# Side-chain changes in a minibinder against a DUF2383 protein

The target was a DUF2383 domain-containing protein from Cytophagales.

Target sequence: MKTNERVVSILNDLIRTNLDRIKGYQKAAEEIKDTTDFEIKTIFIQMAEDSRNYKSALTDAVIRLGGEPAKDTSAAGDIYRAWMDVKSTFSSDDVLAALQLCEFGEDRALESYKDALSENFEWPVGVKNIVENQRKSIKASHDTIKTYRDQYAHAH

Starting binder sequence: SKSEYLRRLVDEFPEVLKKVFKAIEKQGKKYDKELGKSADYLKEAAKALKKRDPAKVRELFSKVAEILEKALGPYVPEEVFNRMREVIAQ

Folding the sequences together gives this model.
């Protein structure tokens, strides 16, 4: 497999990761009905928007390398979002459940970026920096979600 | 009891699901249809949960576990699927 084909495949895995993050945070935001929780809802909406920006940057890189950008979420993400339906249906606290599920989704996203960055090939100029910067931003997002989950769990 | 079963399932199943998620991600393209079917069964399980039908919930989760083991068995230690079945059966 040519180096560009390997990089395109890896970038497409990350595009799917971001499509999963977009749908996951959109779904989590929809679970927030109470105005006292709208700060959390705002954070979920921002995280989805961040992933739209990450996906856009990755899509541009794939196109510049002559590849075809991924357009669909992953099967893993589909299973996880369906699990959200199960958990929120039984849960007595939809906000806590949403925070817990988003934290888990962030763990998955960080793992995907870690796997991509562990690949042994020469990265095209600037592409590795894009991926590394996105990983750092997702790490910050993960820590934010974890903090809100922990604070919410203590208050409720 | 019915409430105890559902509460315990929702509490314990995520930990087992976490242990298979890496395999789901790595094998997702190869088994896209099978894993998509698992997602469909989980959506139906949410509906059964709203109706407070634990027999149907157990049935649907058993179908998910069967698909996951059949597709991912070579990539995941057998004990993970044994635990998954135990969680669903209890």
């Amino acid at each position: 497999m040519k180096t560009n084909e390997r990089v395109v495949s890896i970038l497409n895995d990350l595009i799917r990761t971001n499509l999963d993050r977009i749908k996951g945070y959109q779904k989590a935001a929809e679970e927030i009905k109470d105005t006292t929780d709208f700060e959390i809802k705002t954070i979920f909406i921002q995280m989805a928007e961040d992933s739209r920006n990450y996906k856009s940057a990755l899509t541009d890189a794939v196109i510049r390398l002559g590849g075809e950008p991924a357009k669909d979420t992953s099967a893993a993400g589909d299973i996880y979002r369906a699990w959200m339906d199960v958990k929120s249906t039984f849960s007595s606290d939809d906000v806590l459940a949403a925070l817990q599920l988003c934290e888990f989704g962030e763990d998955r996203a960080l793992e995907s970026y870690k796997d991509a960055l562990s690949e042994n090939f020469e990265w095209p100029v600037g592409v590795k920096n894009i991926v590394e910067n996105q990983r750092k931003s997702i790490k910050a997002s993960h820590d934010t979600i974890k903090t809100y989950r922990d604070q919410y769990a203590h208050a409720h | 009891s019915k409430s105890e079963y559902l509460r315990r399932l929702v509490d314990e199943f995520p930990e087992v699901l976490k242990k298979v998620f890496k395999a789901i991600e790595k094998q997702g393209k190869k088994y896209d249809k099978e894993l998509g079917k698992s997602a469909d069964y989980l959506k139906e399980a949410a509906k059964a949960l709203k109706k407070r039908d634990p027999a149907k919930v157990r049935e649907l989760f058993s179908k998910v576990a069967e698909i996951l083991e059949k597709a991912l068995g070579p990539y995941v230690p057998e004990e993970v699927f044994n635990r998954m079945r135990e969680v669903i059966a209890q």

All structures and binding effects described here were computed, and none was measured.

## Variant 1: V10->M + L42->Y

With V10->M + L42->Y, both in the binder's first helix, predicted affinity fell below that of the starting design. V10 had rested against target K87 and F90, whereas methionine met V86 and F90. L42 had touched target A82, and the larger tyrosine also reached I79, W83 and V86.

Elsewhere, binder F13 lost target W83, and binder L35 lost target A75 and I79. The added bulk may have propped neighbouring side chains away from the surface. The starting design remained the current lead.

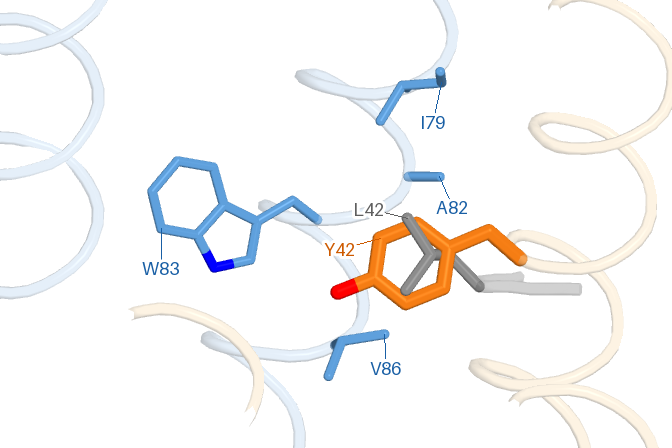
Binder L42->Y is shown with target I79, A82, W83 and V86, with the old side chain gray, the new one orange and target residues blue. Throughout, dashed lines are the polar contacts of just the one model drawn; the description keeps to bonds found in a majority of the models.

## Variant 2: K22->E + A39->L

K22->E + A39->L was predicted to bind far more weakly than the current lead. In the first helix, K22 had formed salt bridges with target E111 and D115, while A39 had sat against target D78 and I79.

The complex could not be modelled reliably, so the new contacts were unknown. Glutamate might have been repelled by the acidic pair, and leucine might have been too large for alanine's place.

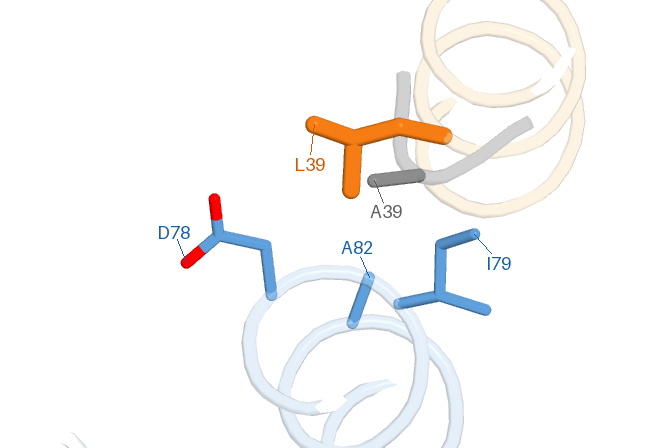
Binder A39->L is shown with target D78, I79 and A82.

## Variant 3: S3->D + P14->W

Predicted affinity rose sharply with S3->D + P14->W. Near the start of the first helix, S3 had only grazed target F90, and aspartate made fuller contact. P14 had touched target W83 alone, while tryptophan spanned W83, L101 and F104. Binder D11 gained a salt bridge with target K87, and binder V10 shifted from target F90 toward W83 and V86.

The broad indole ring plausibly covered hydrophobic surface that proline could not reach, and removing a proline may also have steadied the helix. Neither mutation was tested alone. Both were carried forward in the new current lead.

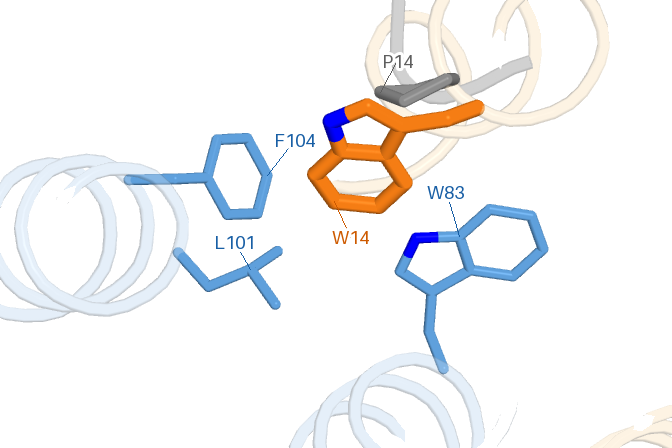
Binder P14->W is shown with target W83, L101 and F104.

## Variant 4: W14->A + A46->W

W14->A + A46->W was expected to be a weaker binder. Alanine at position 14 kept target W83 but gave up L101 and F104. Late in the first helix, W46 retained alanine's contacts with target D85 and V86 and added a hydrogen bond to the D85 backbone.

Binder R7 and K29 also gained hydrogen bonds, to the backbone of target F90 and to target S9 respectively. These polar gains apparently could not replace the lost hydrophobic coverage, and the current lead was kept.

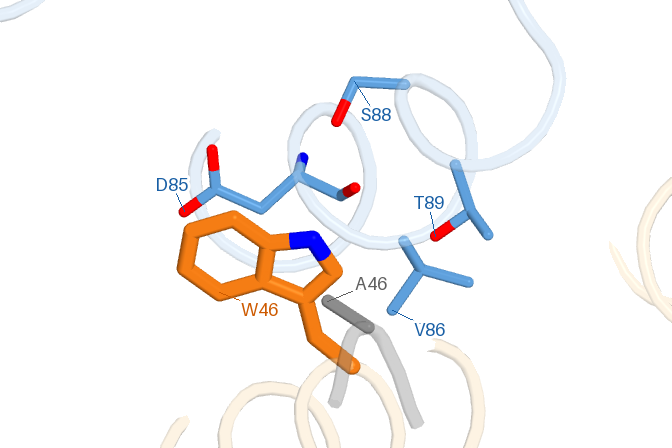
Binder A46->W is shown with target D85, V86, S88 and T89.

## Variant 5: R7->W + G28->L

The first-helix pair R7->W + G28->L was predicted to impair binding severely. Tryptophan lay against target F90, as arginine had. G28 had brushed target A75, but leucine found no lasting partner, and binder L35 lost target I79.

The larger side chains thus reached nothing new. Leucine may have disturbed the close approach that glycine allowed, although the contacts did not explain the size of the decline.

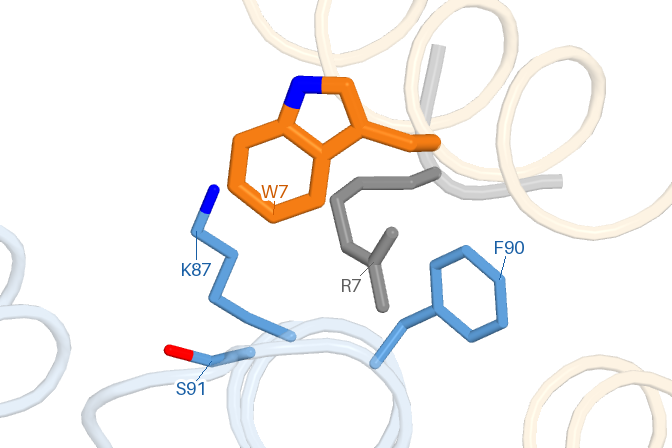
Binder R7->W is shown with target K87, F90 and S91.

## Variant 6: D3->E + R52->K

D3->E + R52->K left predicted affinity essentially unchanged. Binder D3 and the loop residue R52 had both leaned on target F90. Afterwards, glutamate only skimmed that ring and lysine had no consistent target contact.

Both mutations preserved charge, and the result suggested that these peripheral contacts contributed little. Neither was carried forward.

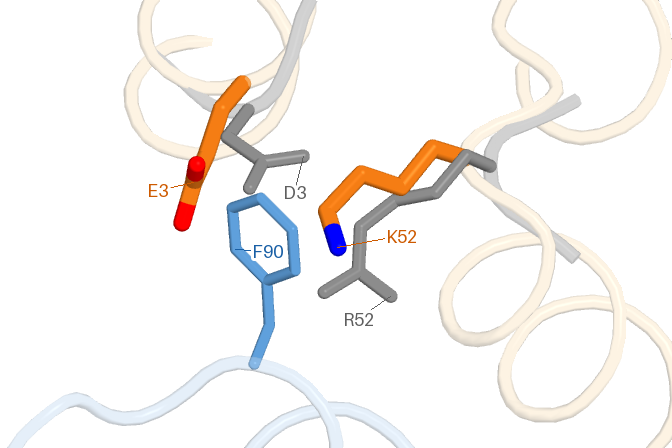
Binder D3->E + R52->K is shown with target F90.

## Variant 7: D11->E + S38->V

D11->E + S38->V, both in the first helix, was predicted to bind about as tightly as the current lead. The salt bridge from D11 to target K87 dwindled to a marginal contact with the longer glutamate. Valine met target I79, just as serine had.

A better hydrophobic match may have offset the lost charge pair, or both effects may have been small. The current lead stayed in place.

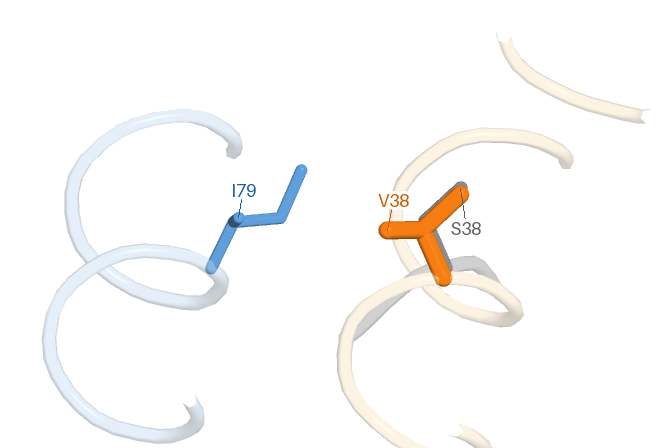
Binder S38->V is shown with target I79.

## Variant 8: V20->M + L35->F

V20->M + L35->F was predicted to bind more tightly. Both positions lay in the first helix, but neither valine nor methionine at position 20 made a sustained contact with the target. Phenylalanine at position 35 kept leucine's partners, target A75 and I79.

The flat ring may have covered this nonpolar patch more fully, while methionine could have altered packing within the binder. Their contributions could not be separated. This variant became the current lead, retaining D3 and W14.

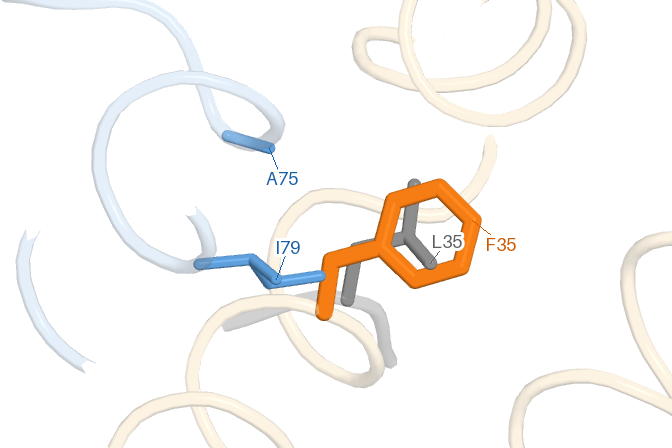
Binder L35->F is shown with target A75 and I79.

## Variant 9: L17->M + A39->F

Predicted affinity was much lower with L17->M + A39->F. Binder L17 had pressed against target W83, whereas the more flexible methionine only brushed I79. Phenylalanine at position 39 kept target D78 but exchanged I79 for A82. Nearby, binder K43 gained a salt bridge with target D85 while approaching the like charge of target K27.

Poorer enclosure of target W83, crowding at binder position 39, or both could have accounted for the decline.

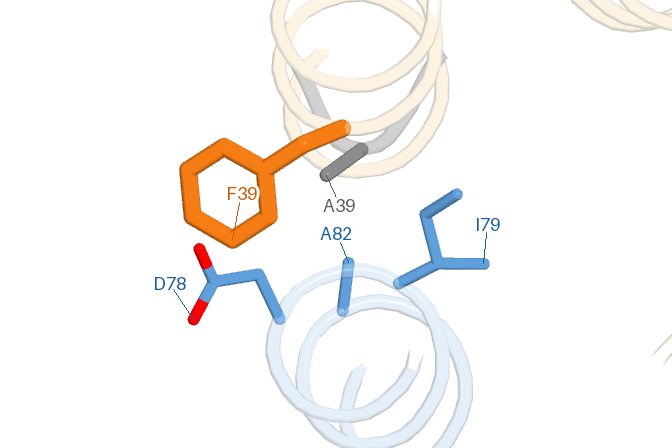
Binder A39->F is shown with target D78, I79 and A82.

## Variant 10: D3->S + E25->K

D3->S + E25->K was predicted to impair binding. Restoring serine at position 3 loosened the contact with target F90. Midway along the first helix, E25 had touched target A76 and formed a salt bridge with target R108. Lysine replaced these interactions with a hydrogen bond to target S112.

Reversing the charge beside an arginine was a plausible cause, particularly since loosening the position 3 contact had been tolerated in variant 6. A cost from serine could not be excluded.

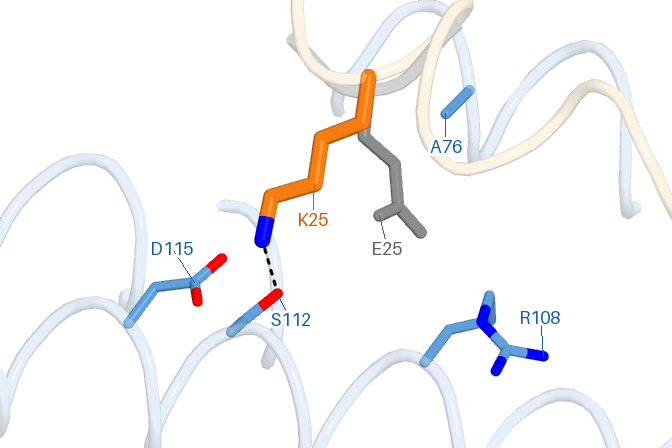
Binder E25->K is shown with target A76, R108, S112 and D115.

## Variant 11: F13->L + K50->L

With F13->L + K50->L, predicted affinity fell. Both first-helix positions kept their partners: target W83 for position 13 and target T89 for position 50. Binder L42 even gained a contact with target V86.

The contacts therefore offered no clear explanation. Leucine may have matched the target's tryptophan less well than an aromatic ring did, or suited the polar threonine less well than lysine.

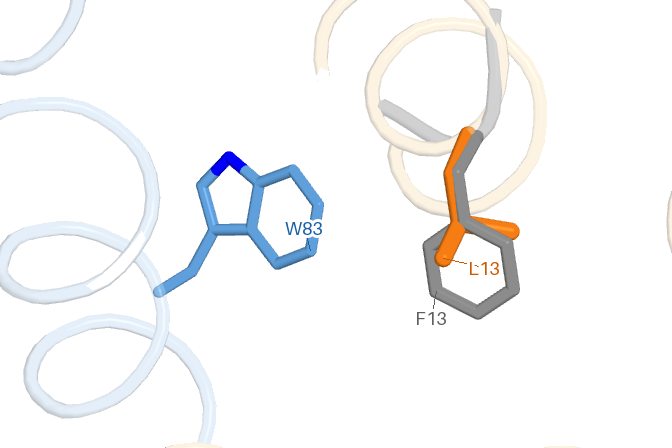
Binder F13->L is shown with target W83.

## Variant 12: L6->R + F13->G

L6->R + F13->G was expected to be a much weaker binder. Arginine kept leucine's contact with target F90, while glycine, lacking a side chain, all but lost target W83. Further along the helix, binder F21 and I24 both lost target I79.

Removing the ring probably left a gap, and glycine may have made the helix less stable. Introducing a charge at the formerly nonpolar position 6 could have added to the cost.

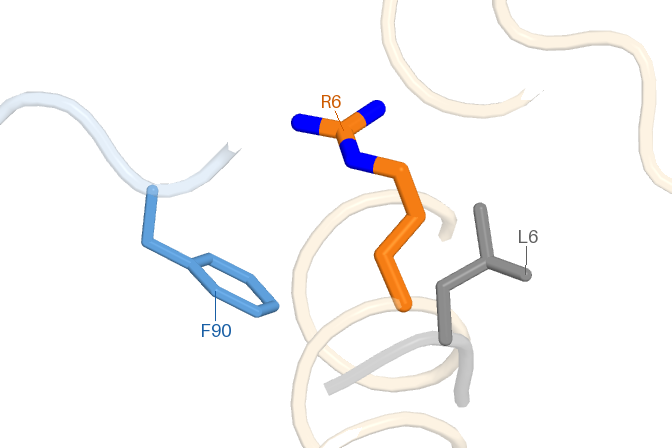
Binder L6->R is shown with target F90.

## Variant 13: F13->L + K18->M

Predicted affinity fell steeply with F13->L + K18->M. Leucine still touched target W83, and methionine, like K18 before it, lay against target F104. The differences appeared elsewhere: binder V10 moved from target W83 to K87 and F90, and binder F21 from target I79 to R108.

These shifts suggested that the first helix sat differently on the target. The decline exceeded that of variant 11, which shared F13->L, so the accompanying mutation appeared to matter too.

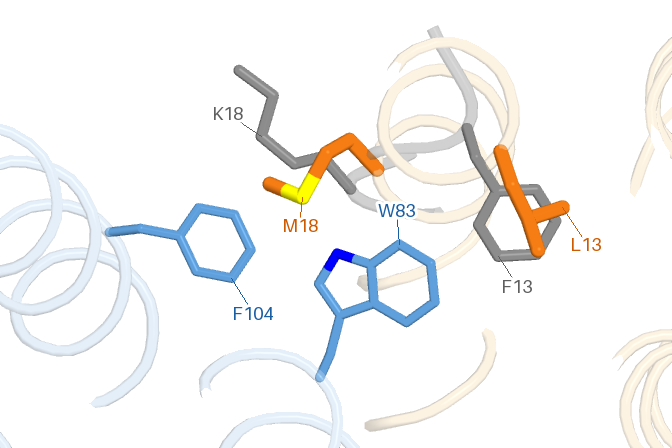
Binder F13->L + K18->M is shown with target W83 and F104.

## Variant 14: W14->M + A46->L

W14->M + A46->L was predicted to bind far more weakly. Methionine touched target W83 and V86 but lacked tryptophan's reach to L101 and F104. Leucine at position 46 added target T89 to the existing contacts with D85 and V86.

Binder V10 and F13 both lost target W83, although binder K18 gained it. As in variant 4, enlarging position 46 did not rescue a design without W14, suggesting that a flexible hydrophobic chain was a poor substitute for the indole.

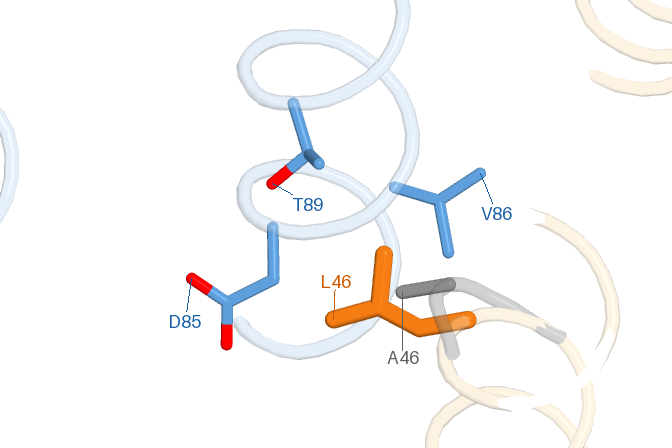
Binder A46->L is shown with target D85, V86 and T89.

## Variant 15: K29->R + R52->K

Predicted affinity held roughly steady with K29->R + R52->K. In the current lead, K29 in the first helix formed a salt bridge with target D13 while lying near the positive target R16. Arginine lost the bridge and kept the like-charge neighbour. In the binder's loop, K52 made only glancing contact with target F90, where R52 had rested.

These interactions were probably of modest value, as is common for flexible charged side chains. Neither mutation was retained.

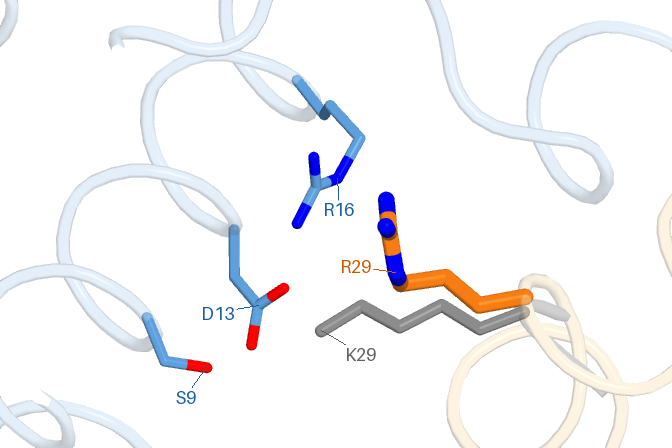
Binder K29->R is shown with target S9, D13 and R16.

## Variant 16: F13->R + W14->V

For F13->R + W14->V, predicted affinity was far lower. Arginine lost phenylalanine's contact with target W83 and found no stable alternative. Valine kept W83 but fell short of target L101 and F104.

Binder F21 gained target W83, and binder L42 and F61 gained target V86. This rearrangement apparently could not compensate for removing the adjacent aromatic rings.

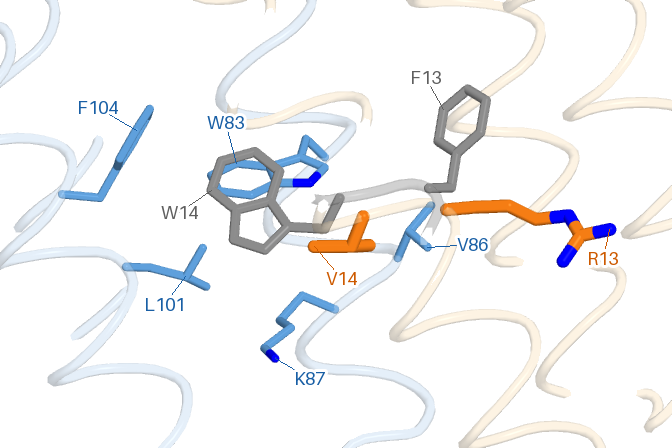
Binder F13->R + W14->V is shown with target W83, V86, K87, L101 and F104.

## Variant 17: A39->L + K50->Y

A39->L + K50->Y was predicted to impair binding greatly. Leucine kept target D78 but traded I79 for A82, as phenylalanine had in variant 9. Tyrosine retained only a trace of the contact between K50 and target T89.

Binder S38 lost target I79, binder K43 lost target A82, and the salt bridge from binder K29 to target D13 disappeared. This pattern was consistent with a large residue at position 39 wedging the surfaces apart, although tyrosine may have contributed.

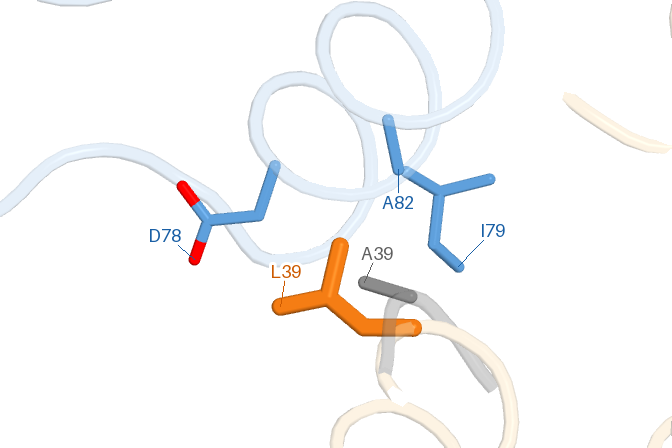
Binder A39->L is shown with target D78, I79 and A82.

## The final design

Variant 8 was the best design overall. It carried S3->D + P14->W + V20->M + L35->F and was predicted to bind far more tightly than the starting design, with a confidently modelled interface.

Final binder sequence: SKDEYLRRLVDEFWEVLKKMFKAIEKQGKKYDKEFGKSADYLKEAAKALKKRDPAKVRELFSKVAEILEKALGPYVPEEVFNRMREVIAQ

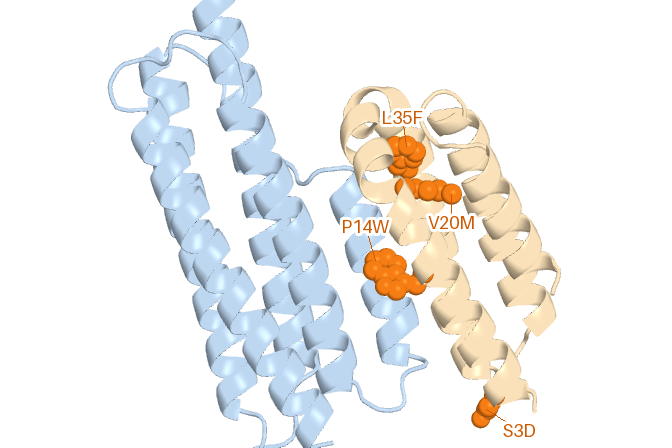
The final complex is shown with the target pale blue, the binder pale orange and side chains that differ from the start as orange spheres.

## What this target wants from a binder

The predictions favored a long helix presenting a hydrophobic face around target W83. Binder F13, W14 and L17 formed its centre, supported by V10, L42 and the second helix's F61, with tryptophan at position 14 extending to target L101 and F104. Binder F21, I24 and F35 covered the nonpolar patch around target I79, while binder L6, R7 and L49 met target F90.

The favored charges were complementary: an acid at binder position 25 opposite target R108, and a base at position 22 opposite target E111. Charge-preserving mutations at binder positions 3, 11, 29 and 52 were tolerated.

Because mutations came in pairs, preferences at single positions remained inferences. The most consistent were to keep F13 and W14 aromatic and position 39 as small as alanine. The predictions also argued against reversing paired charges, and against adding bulk that displaced neighbouring side chains from the target.